Tuning a minibinder against an archaeal acetyltransferase

The target, a ribosomal-protein-alanine N-acetyltransferase from unclassified Candidatus Bathyarchaeota: MLKLVVREFSLSDLDRILEIERKSFRNPWSIRLFKFFSKNSPRGFLVAEVDGKVVGYVIAALEVKLDFRSLSIVKYGHILNLAVDEKYRRQGVASTLLQHILRNLRESGASKVYLEVRVSNLAAINLYSKFNFKVKRVLRAYYPDNEDAYLMSKDL

The starting design, a 64-residue minibinder: MSFIGMLDMAVTNPKVTDLVEKLMKEEYPDFKGIDELTLEHFYSLLAKHPKELKAKFKKEKAAQ

Here is the predicted structure of the unmutated complex.
Amino acid sequence: MLKLVVREFSLSDLDRILEIERKSFRNPWSIRLFKFFSKNSPRGFLVAEVDGKVVGYVIAALEVKLDFRSLSIVKYGHILNLAVDEKYRRQGVASTLLQHILRNLRESGASKVYLEVRVSNLAAINLYSKFNFKVKRVLRAYYPDNEDAYLMSKDL
Amino acid sequence: MSFIGMLDMAVTNPKVTDLVEKLMKEEYPDFKGIDELTLEHFYSLLAKHPKELKAKFKKEKAAQ
């Protein structure tokens, strides 16, 4: 069996992540955006390796909010990107990345986690549903091509 | 307009960067520039200036 390891991103991963990103998405992130999150959310930027090769990644951030009713700080996790090299799909990579990022968000004090997903991305929707994310809203014309997004969330 | 699309413009498009820096300096006069921008800053700007920022994002997207 191939050994699957999840760890934090390092700059040496960048070229490989850009390769996966460009093959995975019609509107890939810029290199500056990956660097922004490596600086601003290092514990939220995880990579998956199989036998020492980076094959997937997840990026999440903490959003800190003031809850006016309780006058307390509330933290929400925001999953912003999740991708797996097509050659390594159906091997538990995305699920393992999700398990790790959800644990990190919970340990950072997030009470809820949310994400946006293309309404046409049935594979991702099914994955998130297996992790008990629920559709909460439709965000109309959310993506550059005017495709709607589902806003999905779960309690942590 | 997606959150990621707006953030990407803020760090890559000079005209959007200029607006973000202007708004940041109004709240924090010592703000040095976009390299100091944090995620908390960006969430806060979107909460405080949603119409101005969204109008700028739409204008710059249409110009590309």

The site on the target combines a greasy helical face (Leu33, Phe36 and Phe37, flanked by Arg32, Lys39 and Asn40), strands carrying Glu63, His78 and Leu80, and loops bearing Trp29, Ser30, Tyr142 and Pro144. The binder lays its first helix across this surface and adds Leu39 and Tyr43 from its third helix and Lys61 from its fourth. All structures and binding effects here are model predictions, and experiments might show something different.

Each candidate carries substitutions in the binder and is compared with the reference, the best design so far, which at first is the starting design.

The candidate p.Phe3Leu/p.Leu37Asn is predicted to be severely damaging. In the reference, binder Phe3 rests against target His78 and Leu80, while binder Leu37 only grazes target Phe36 and Asn40. Both substitutions give up nonpolar surface, but the candidate has no reliable placement on the target, so its contacts cannot show which matters.

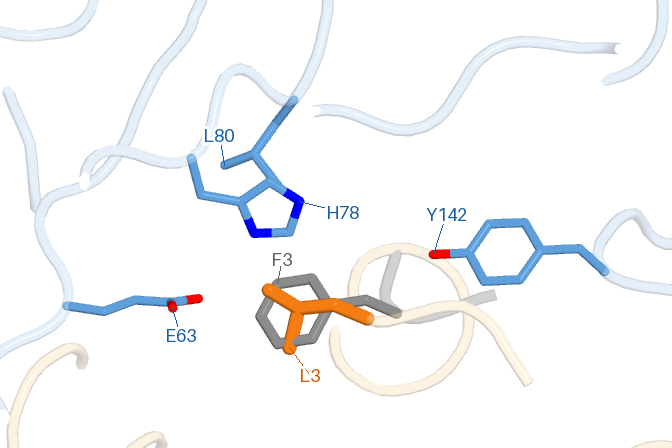
Binder p.Phe3Leu near target His78, Leu80 and Tyr142, with the old side chain in gray, the new one in orange and target residues in blue. Each close-up shows one of several predicted models, with close polar atoms joined by dashes; the discussion ignores those that don't recur across predictions.

With p.Leu7Arg/p.Asp35Ser/p.Leu39Met, predicted binding is much weaker, and the docking becomes uncertain. Binder Leu7 and Leu39 normally share target Phe36 and Phe37, with Leu7 also reaching target Leu33, and the backbone of binder Asp35 hydrogen-bonds to target Lys39. Putting a charged arginine into that oily cluster is a plausible cause, though it is not tested alone.

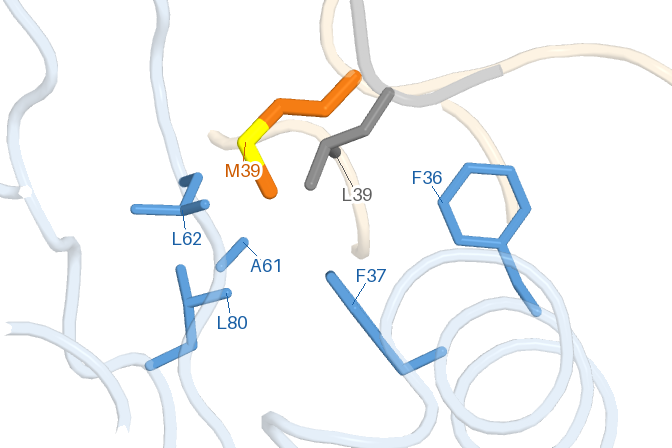
Binder p.Leu39Met, laid onto the reference pose, near target Phe36, Phe37 and Leu80.

For p.Leu7Phe/p.Thr12Ser/p.Leu37Lys, predicted affinity is far lower, with no dependable binding geometry. Binder position 7 stays hydrophobic, but a rigid ring may not fit where leucine does. Meanwhile binder Thr12, which leans on target Arg32, loses its methyl group, and a positive charge arrives beside target Phe36.

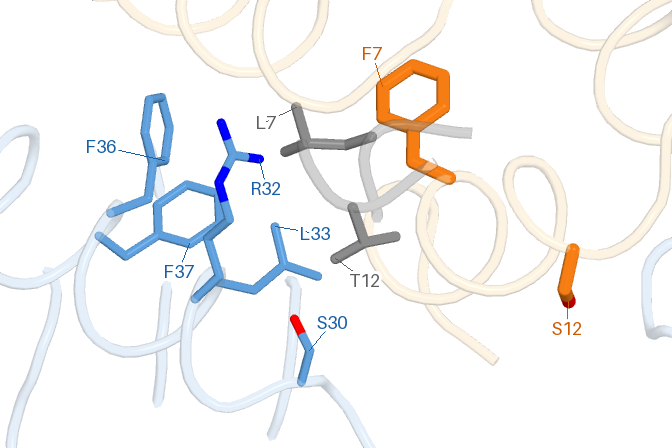
Binder p.Leu7Phe and p.Thr12Ser near target Arg32, Leu33, Phe36 and Phe37.

The pair p.Phe3Ile/p.Leu7Tyr is computed to be strongly unfavorable. It removes the ring beside target His78 and Leu80 and places a larger, hydroxyl-bearing side chain where leucine meets target Leu33, Phe36 and Phe37. No trustworthy complex emerges, which could reflect a poor fit at either position.

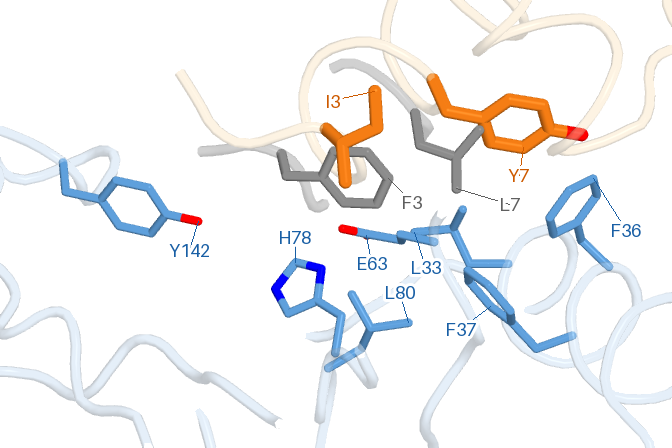
Binder p.Phe3Ile and p.Leu7Tyr near target Leu33, Phe36, Phe37, His78 and Leu80.

Next, p.Phe3Tyr/p.Glu40Tyr gives weaker predicted binding. Binder Tyr3 keeps none of phenylalanine's contacts consistently, and the backbone hydrogen bond between binder Ser2 and target Tyr142 disappears. Binder Tyr40 finds target Val64, and binder Tyr43 gains a hydrogen bond to target Glu63, but these apparently do not make up for a loosened N-terminus.

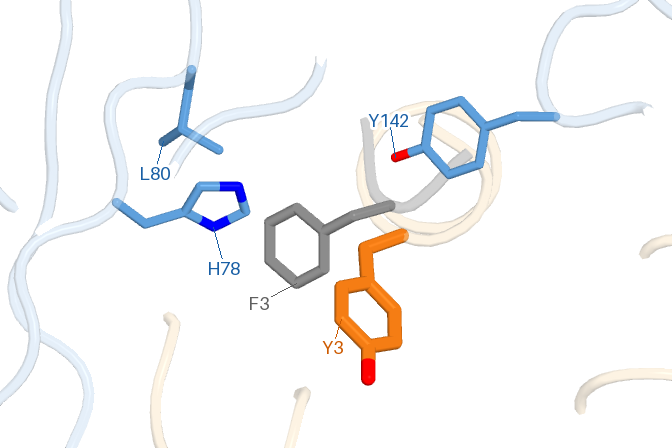
Binder p.Phe3Tyr near target His78, Leu80 and Tyr142.

The substitutions p.Val11Lys/p.Leu37Met are predicted to be very damaging and leave the binder's position unresolved. Binder Val11 hydrogen-bonds through its backbone to target Arg32. A lysine there would bring positive charge close to that arginine, so repulsion is a reasonable guess, although the methionine may contribute too.

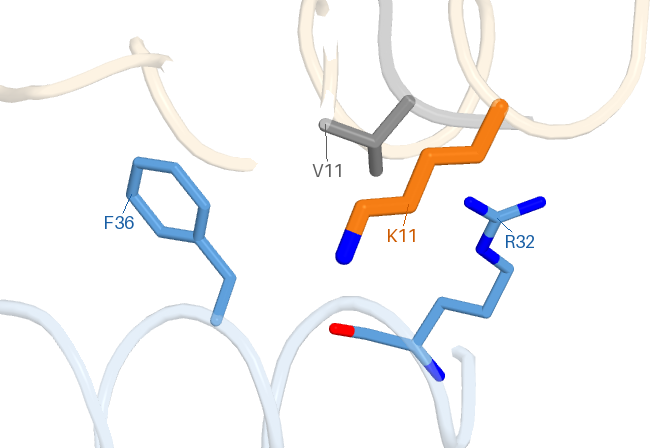
Binder p.Val11Lys, laid onto the reference pose, near target Arg32 and Phe36.

Predicted affinity is lower for p.Phe3Ile/p.Asp8Glu/p.Tyr43Phe. Binder Glu8 keeps aspartate's hydrogen bond to target Ser30 and adds one to its backbone, but binder Ile3 only brushes target His78 and Leu80. Binder Phe43, lacking a hydroxyl, no longer bonds to target His78. The backbone links to target Tyr142 also go, as does the contact of binder Leu7 with target Leu33, suggesting that the first helix sits less snugly.

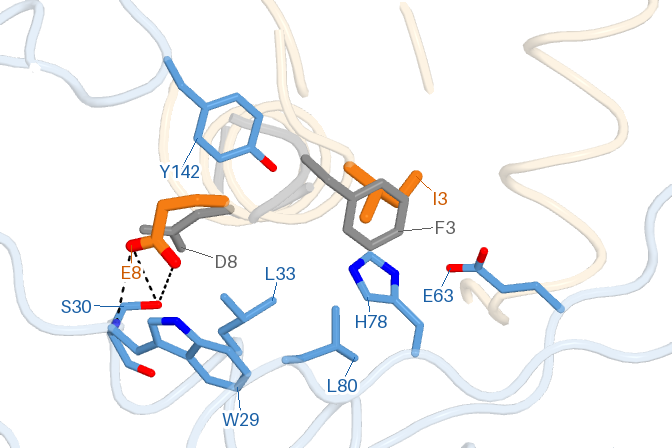
Binder p.Asp8Glu and p.Phe3Ile near target Ser30, Leu33, His78 and Leu80.

With p.Phe3Val/p.Asp8Trp, the change is computed to be highly unfavorable, and no convincing arrangement is found. Valine offers much less reach toward target His78 and Leu80, while bulky tryptophan lacks the carboxylate that accepts a hydrogen bond from target Ser30. Either could unseat the helix.

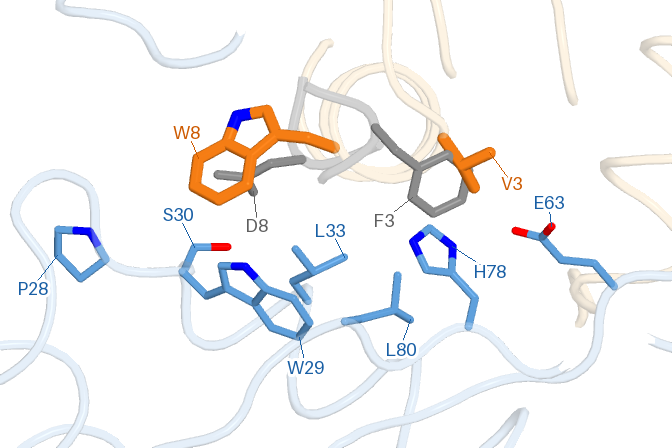
Binder p.Asp8Trp and p.Phe3Val near target Trp29, Ser30, Leu33 and Leu80.

The candidate p.Tyr43Ala/p.Lys61His is predicted to be tolerated, about level with the reference, and is not carried forward. Binder position 43 lets go of target Glu63 and His78, and position 61 of target Pro144. Even binder Phe3 loses its contacts, while binder Asp8 gains a hydrogen bond to the backbone of target Ser30. The contacts do not explain so neutral a result, but Tyr43 and Lys61 look dispensable here.

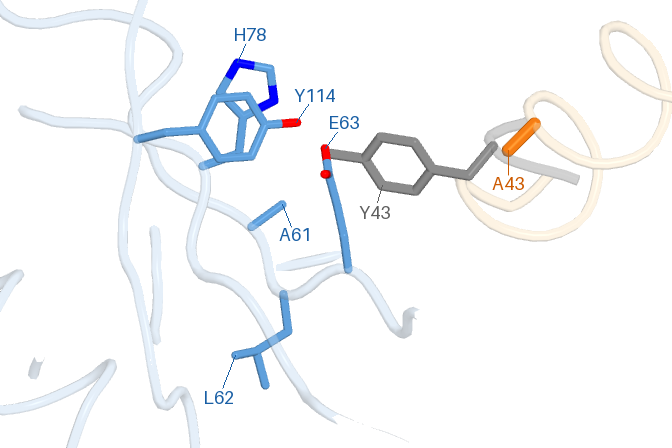
Binder p.Tyr43Ala near target Glu63, His78 and Tyr114.

Predicted binding is far weaker with p.Asp8Ser/p.Val11Ser/p.Tyr43His, which yields no credible docking. Since the previous candidate manages without binder Tyr43, suspicion falls more on the serines. One removes the carboxylate facing target Ser30, the other removes nonpolar surface near target Arg32, and serine generally supports helices poorly.

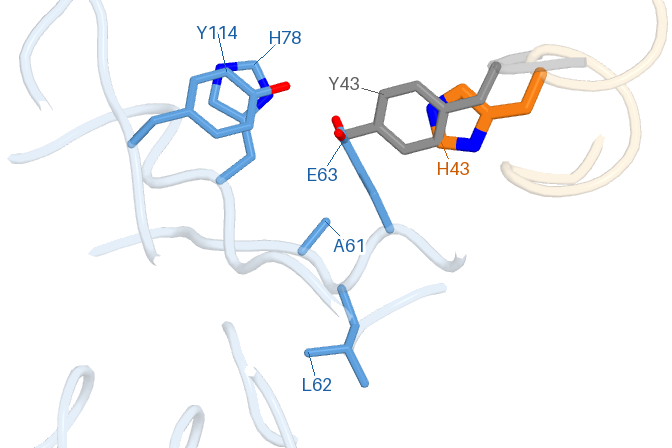
Binder p.Tyr43His near target Glu63, His78 and Tyr114.

The pair p.Ile4Pro/p.Val11Leu is predicted to be advantageous and becomes the reference. Binder Pro4 keeps isoleucine's contacts with target Trp29 and Leu80 but gives up Leu33 and Phe37. The longer binder Leu11 now lies against target Arg32 and Phe36. Elsewhere, binder Tyr43 settles against target His78, and binder Asp35 loses its bond to target Lys39. Proline often suits a helix's first turn and leucine extends the hydrophobic face, so either could account for the gain.

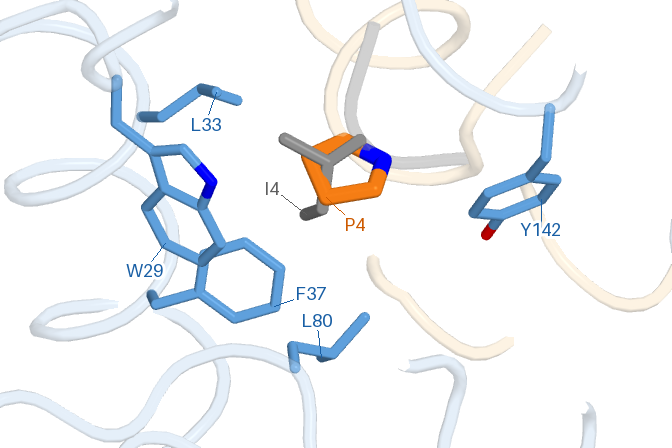
Binder p.Ile4Pro near target Trp29, Leu33, Phe37 and Leu80.

Adding p.Gly5Phe/p.Lys22Arg makes predicted affinity higher, and this candidate takes over as the reference. Binder Gly5 has no lasting contact, whereas Phe5 lies against target Pro144, a common pairing of aromatic and proline rings. Binder Asp8 engages target Ser30 more fully, and the backbone of binder Leu11 bonds to target Arg32, though binder Tyr43 eases off target His78. Position 22 stays out of the interface, making the phenylalanine the likelier, but unproven, contributor.

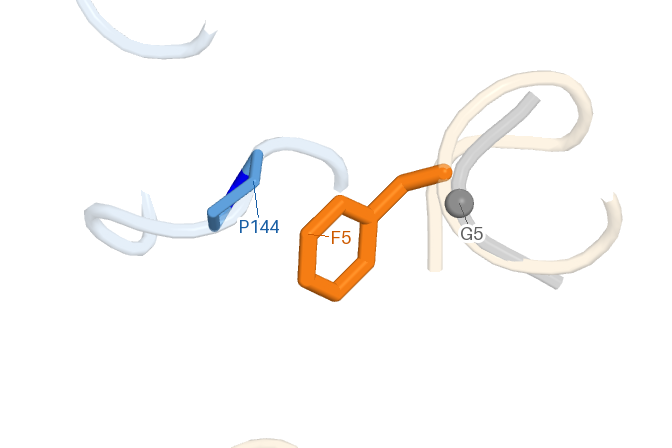
Binder p.Gly5Phe beside target Pro144.

The combination p.Pro4Phe/p.Leu39His/p.Lys61Thr is computed to be markedly unfavorable. Binder Phe4 touches target Trp29 but not Leu80. Binder His39 keeps target Phe36 and trades Phe37 for Ala61 and a hydrogen bond to the Leu62 backbone. Binder Thr61 loses the hold that lysine now has on target Pro144 and Asn146. The new polar contacts, including one from binder Tyr43 to target Glu63, seem a poor exchange for the lost packing.

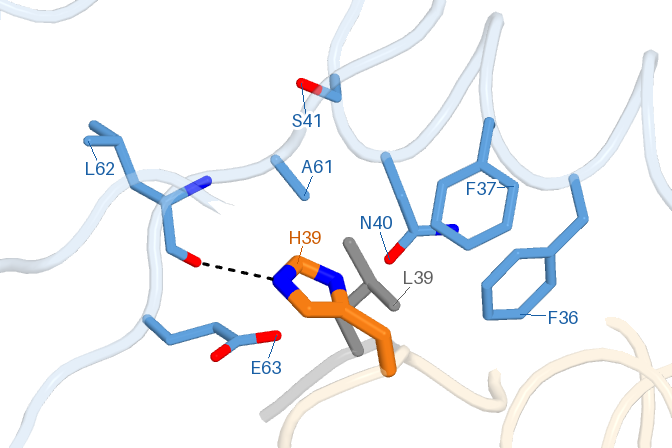
Binder p.Leu39His near target Phe36, Phe37, Ala61 and Leu62.

For p.Met1Phe/p.Pro4Glu/p.Leu11Arg, predicted binding is much weaker, and the binder cannot be placed with any certainty. Binder Met1 only skims target Tyr142, but Pro4 sits against target Trp29 and Leu80, and Leu11 against target Leu33 and Phe36. Charges in those nonpolar spots are probably costly, especially an arginine near target Arg32.

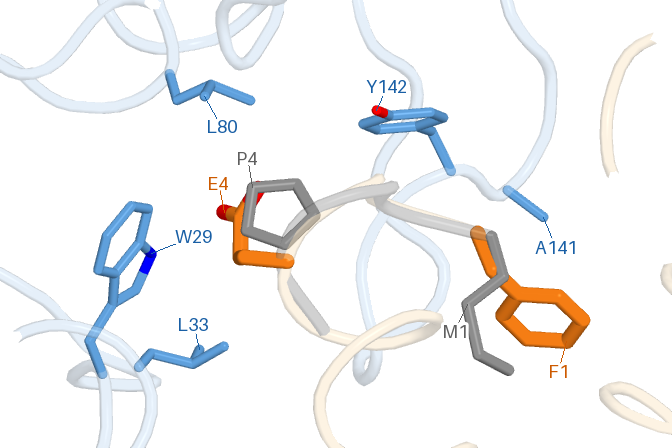
Binder p.Pro4Glu and p.Met1Phe near target Trp29, Leu80 and Tyr142.

With p.Thr17Ile/p.Tyr43Asn/p.Lys54Tyr, the result is computed to be favorable, and all three substitutions enter the reference. Binder Asn43 only grazes target Glu63, where tyrosine makes firmer contact, and positions 17 and 54 have no consistent target contact before or after. The interface does not explain the gain, which might come from the binder's own fold.

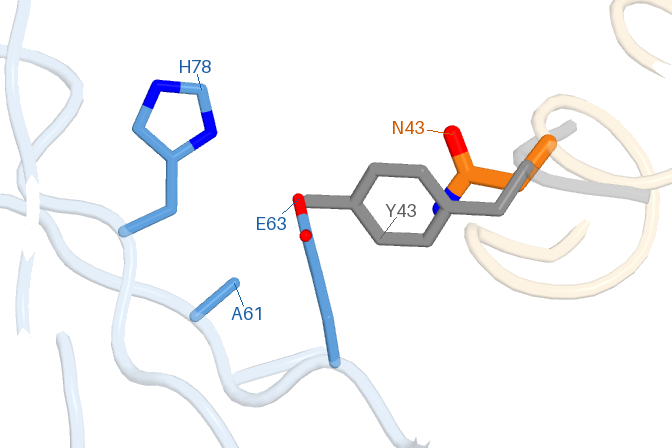
Binder p.Tyr43Asn near target Ala61, Glu63 and His78.

The loop substitutions p.Leu37Gly/p.Thr38Asn are predicted to be severely damaging, leaving no reliable model of the complex. Both original residues make only glancing contact with target Phe36 and Asn40. They directly precede binder Leu39, however, so they may shape the loop that presents it to the target.

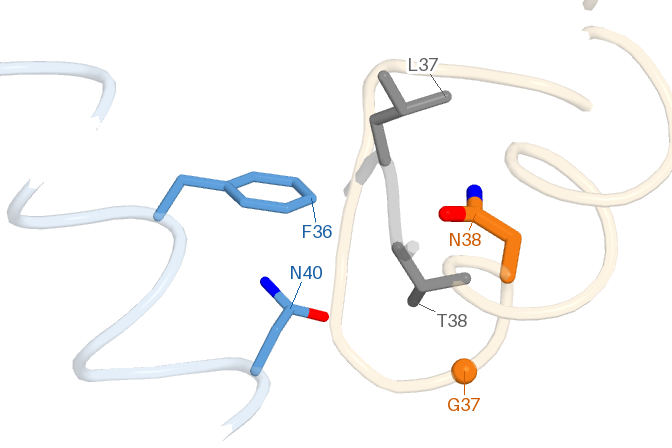
Binder p.Leu37Gly and p.Thr38Asn, laid onto the reference pose, near target Phe36 and Asn40.

Predicted affinity is essentially unchanged by p.Asp30Gly/p.Lys58Arg, and the reference stays as it is. Neither binder position engages the target before or after, which fits the neutral outcome.

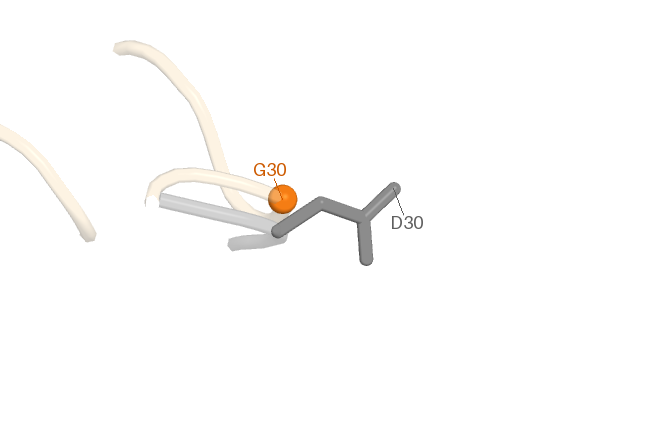
Binder p.Asp30Gly, with no target residue near enough to be drawn.

The candidate p.Met1Lys/p.Asp8Tyr has far lower predicted affinity. Binder Lys1 leaves methionine's light touch on target Tyr142 for a salt bridge with target Glu21, packing against Phe25, Trp29 and Asn81, and several hydrogen bonds. Binder Ser2 shifts from target Tyr142 to Trp29 and Leu80, and binder Phe3 loses target Leu80. Binder Tyr8 still touches target Ser30 and Leu33 but without aspartate's hydrogen bonds. The new contacts apparently fail to repay the displaced ones.

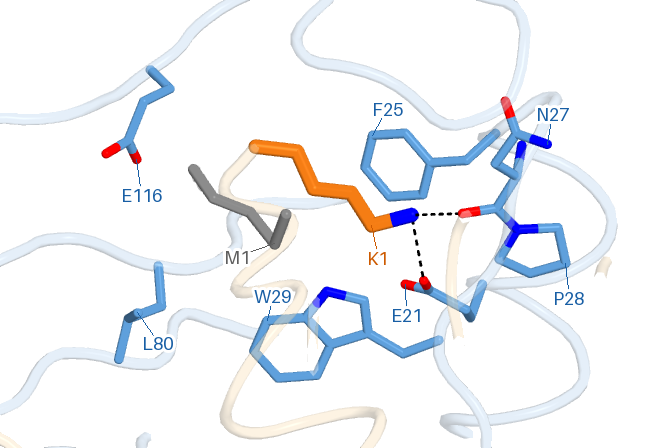
Binder p.Met1Lys, with the reference binder laid onto the new pose, near target Glu21, Phe25, Trp29 and Glu116.

The best design overall carries p.Ile4Pro/p.Gly5Phe/p.Val11Leu/p.Thr17Ile/p.Lys22Arg/p.Tyr43Asn/p.Lys54Tyr. Its predicted binding is much stronger than the starting design's, and its interface is modelled with confidence.

The final sequence: MSFPFMLDMALTNPKVIDLVERLMKEEYPDFKGIDELTLEHFNSLLAKHPKELYAKFKKEKAAQ

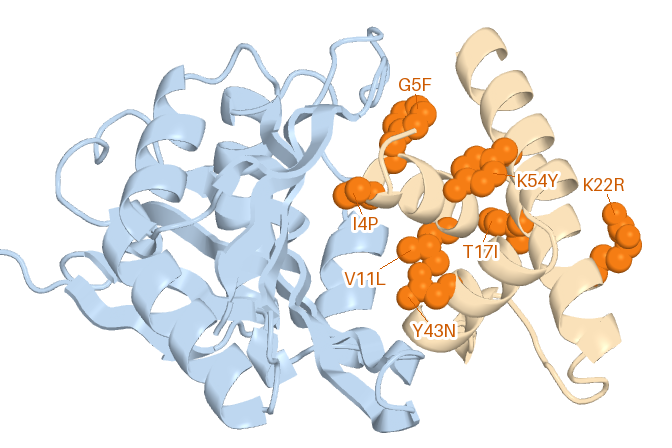
The whole final complex, with the target in pale blue, the binder in pale orange and side chains that differ from the start as orange spheres.

For this target, the predictions favor a hydrophobic core with polar anchors around it, although no substitution is tested alone. Leucines at binder positions 7, 11 and 39 cover the patch formed by target Leu33, Phe36 and Phe37. At the binder's N-terminus, the backbones of Ser2 and Phe3 bond to target Tyr142, the Phe3 ring meets target Leu80, compact Pro4 meets target Trp29, and aromatic Phe5 meets target Pro144. A carboxylate at binder position 8 suits target Ser30. Binder Thr12, Asp35 and Lys61 line the rim at target Arg32, Lys39 and Pro144 respectively, while binder position 43 does not need a large side chain.

The predictions argue against charges at binder positions 4, 7 and 11, aromatic rings at 7 and 8, and replacing Leu39. Every candidate that replaces binder Phe3 or Leu37 also fares worse, even though Leu37 hardly meets the target. New hydrogen bonds and salt bridges appear to be a poor trade when they come with lost hydrophobic packing or pull the binder's N-terminus off target Tyr142.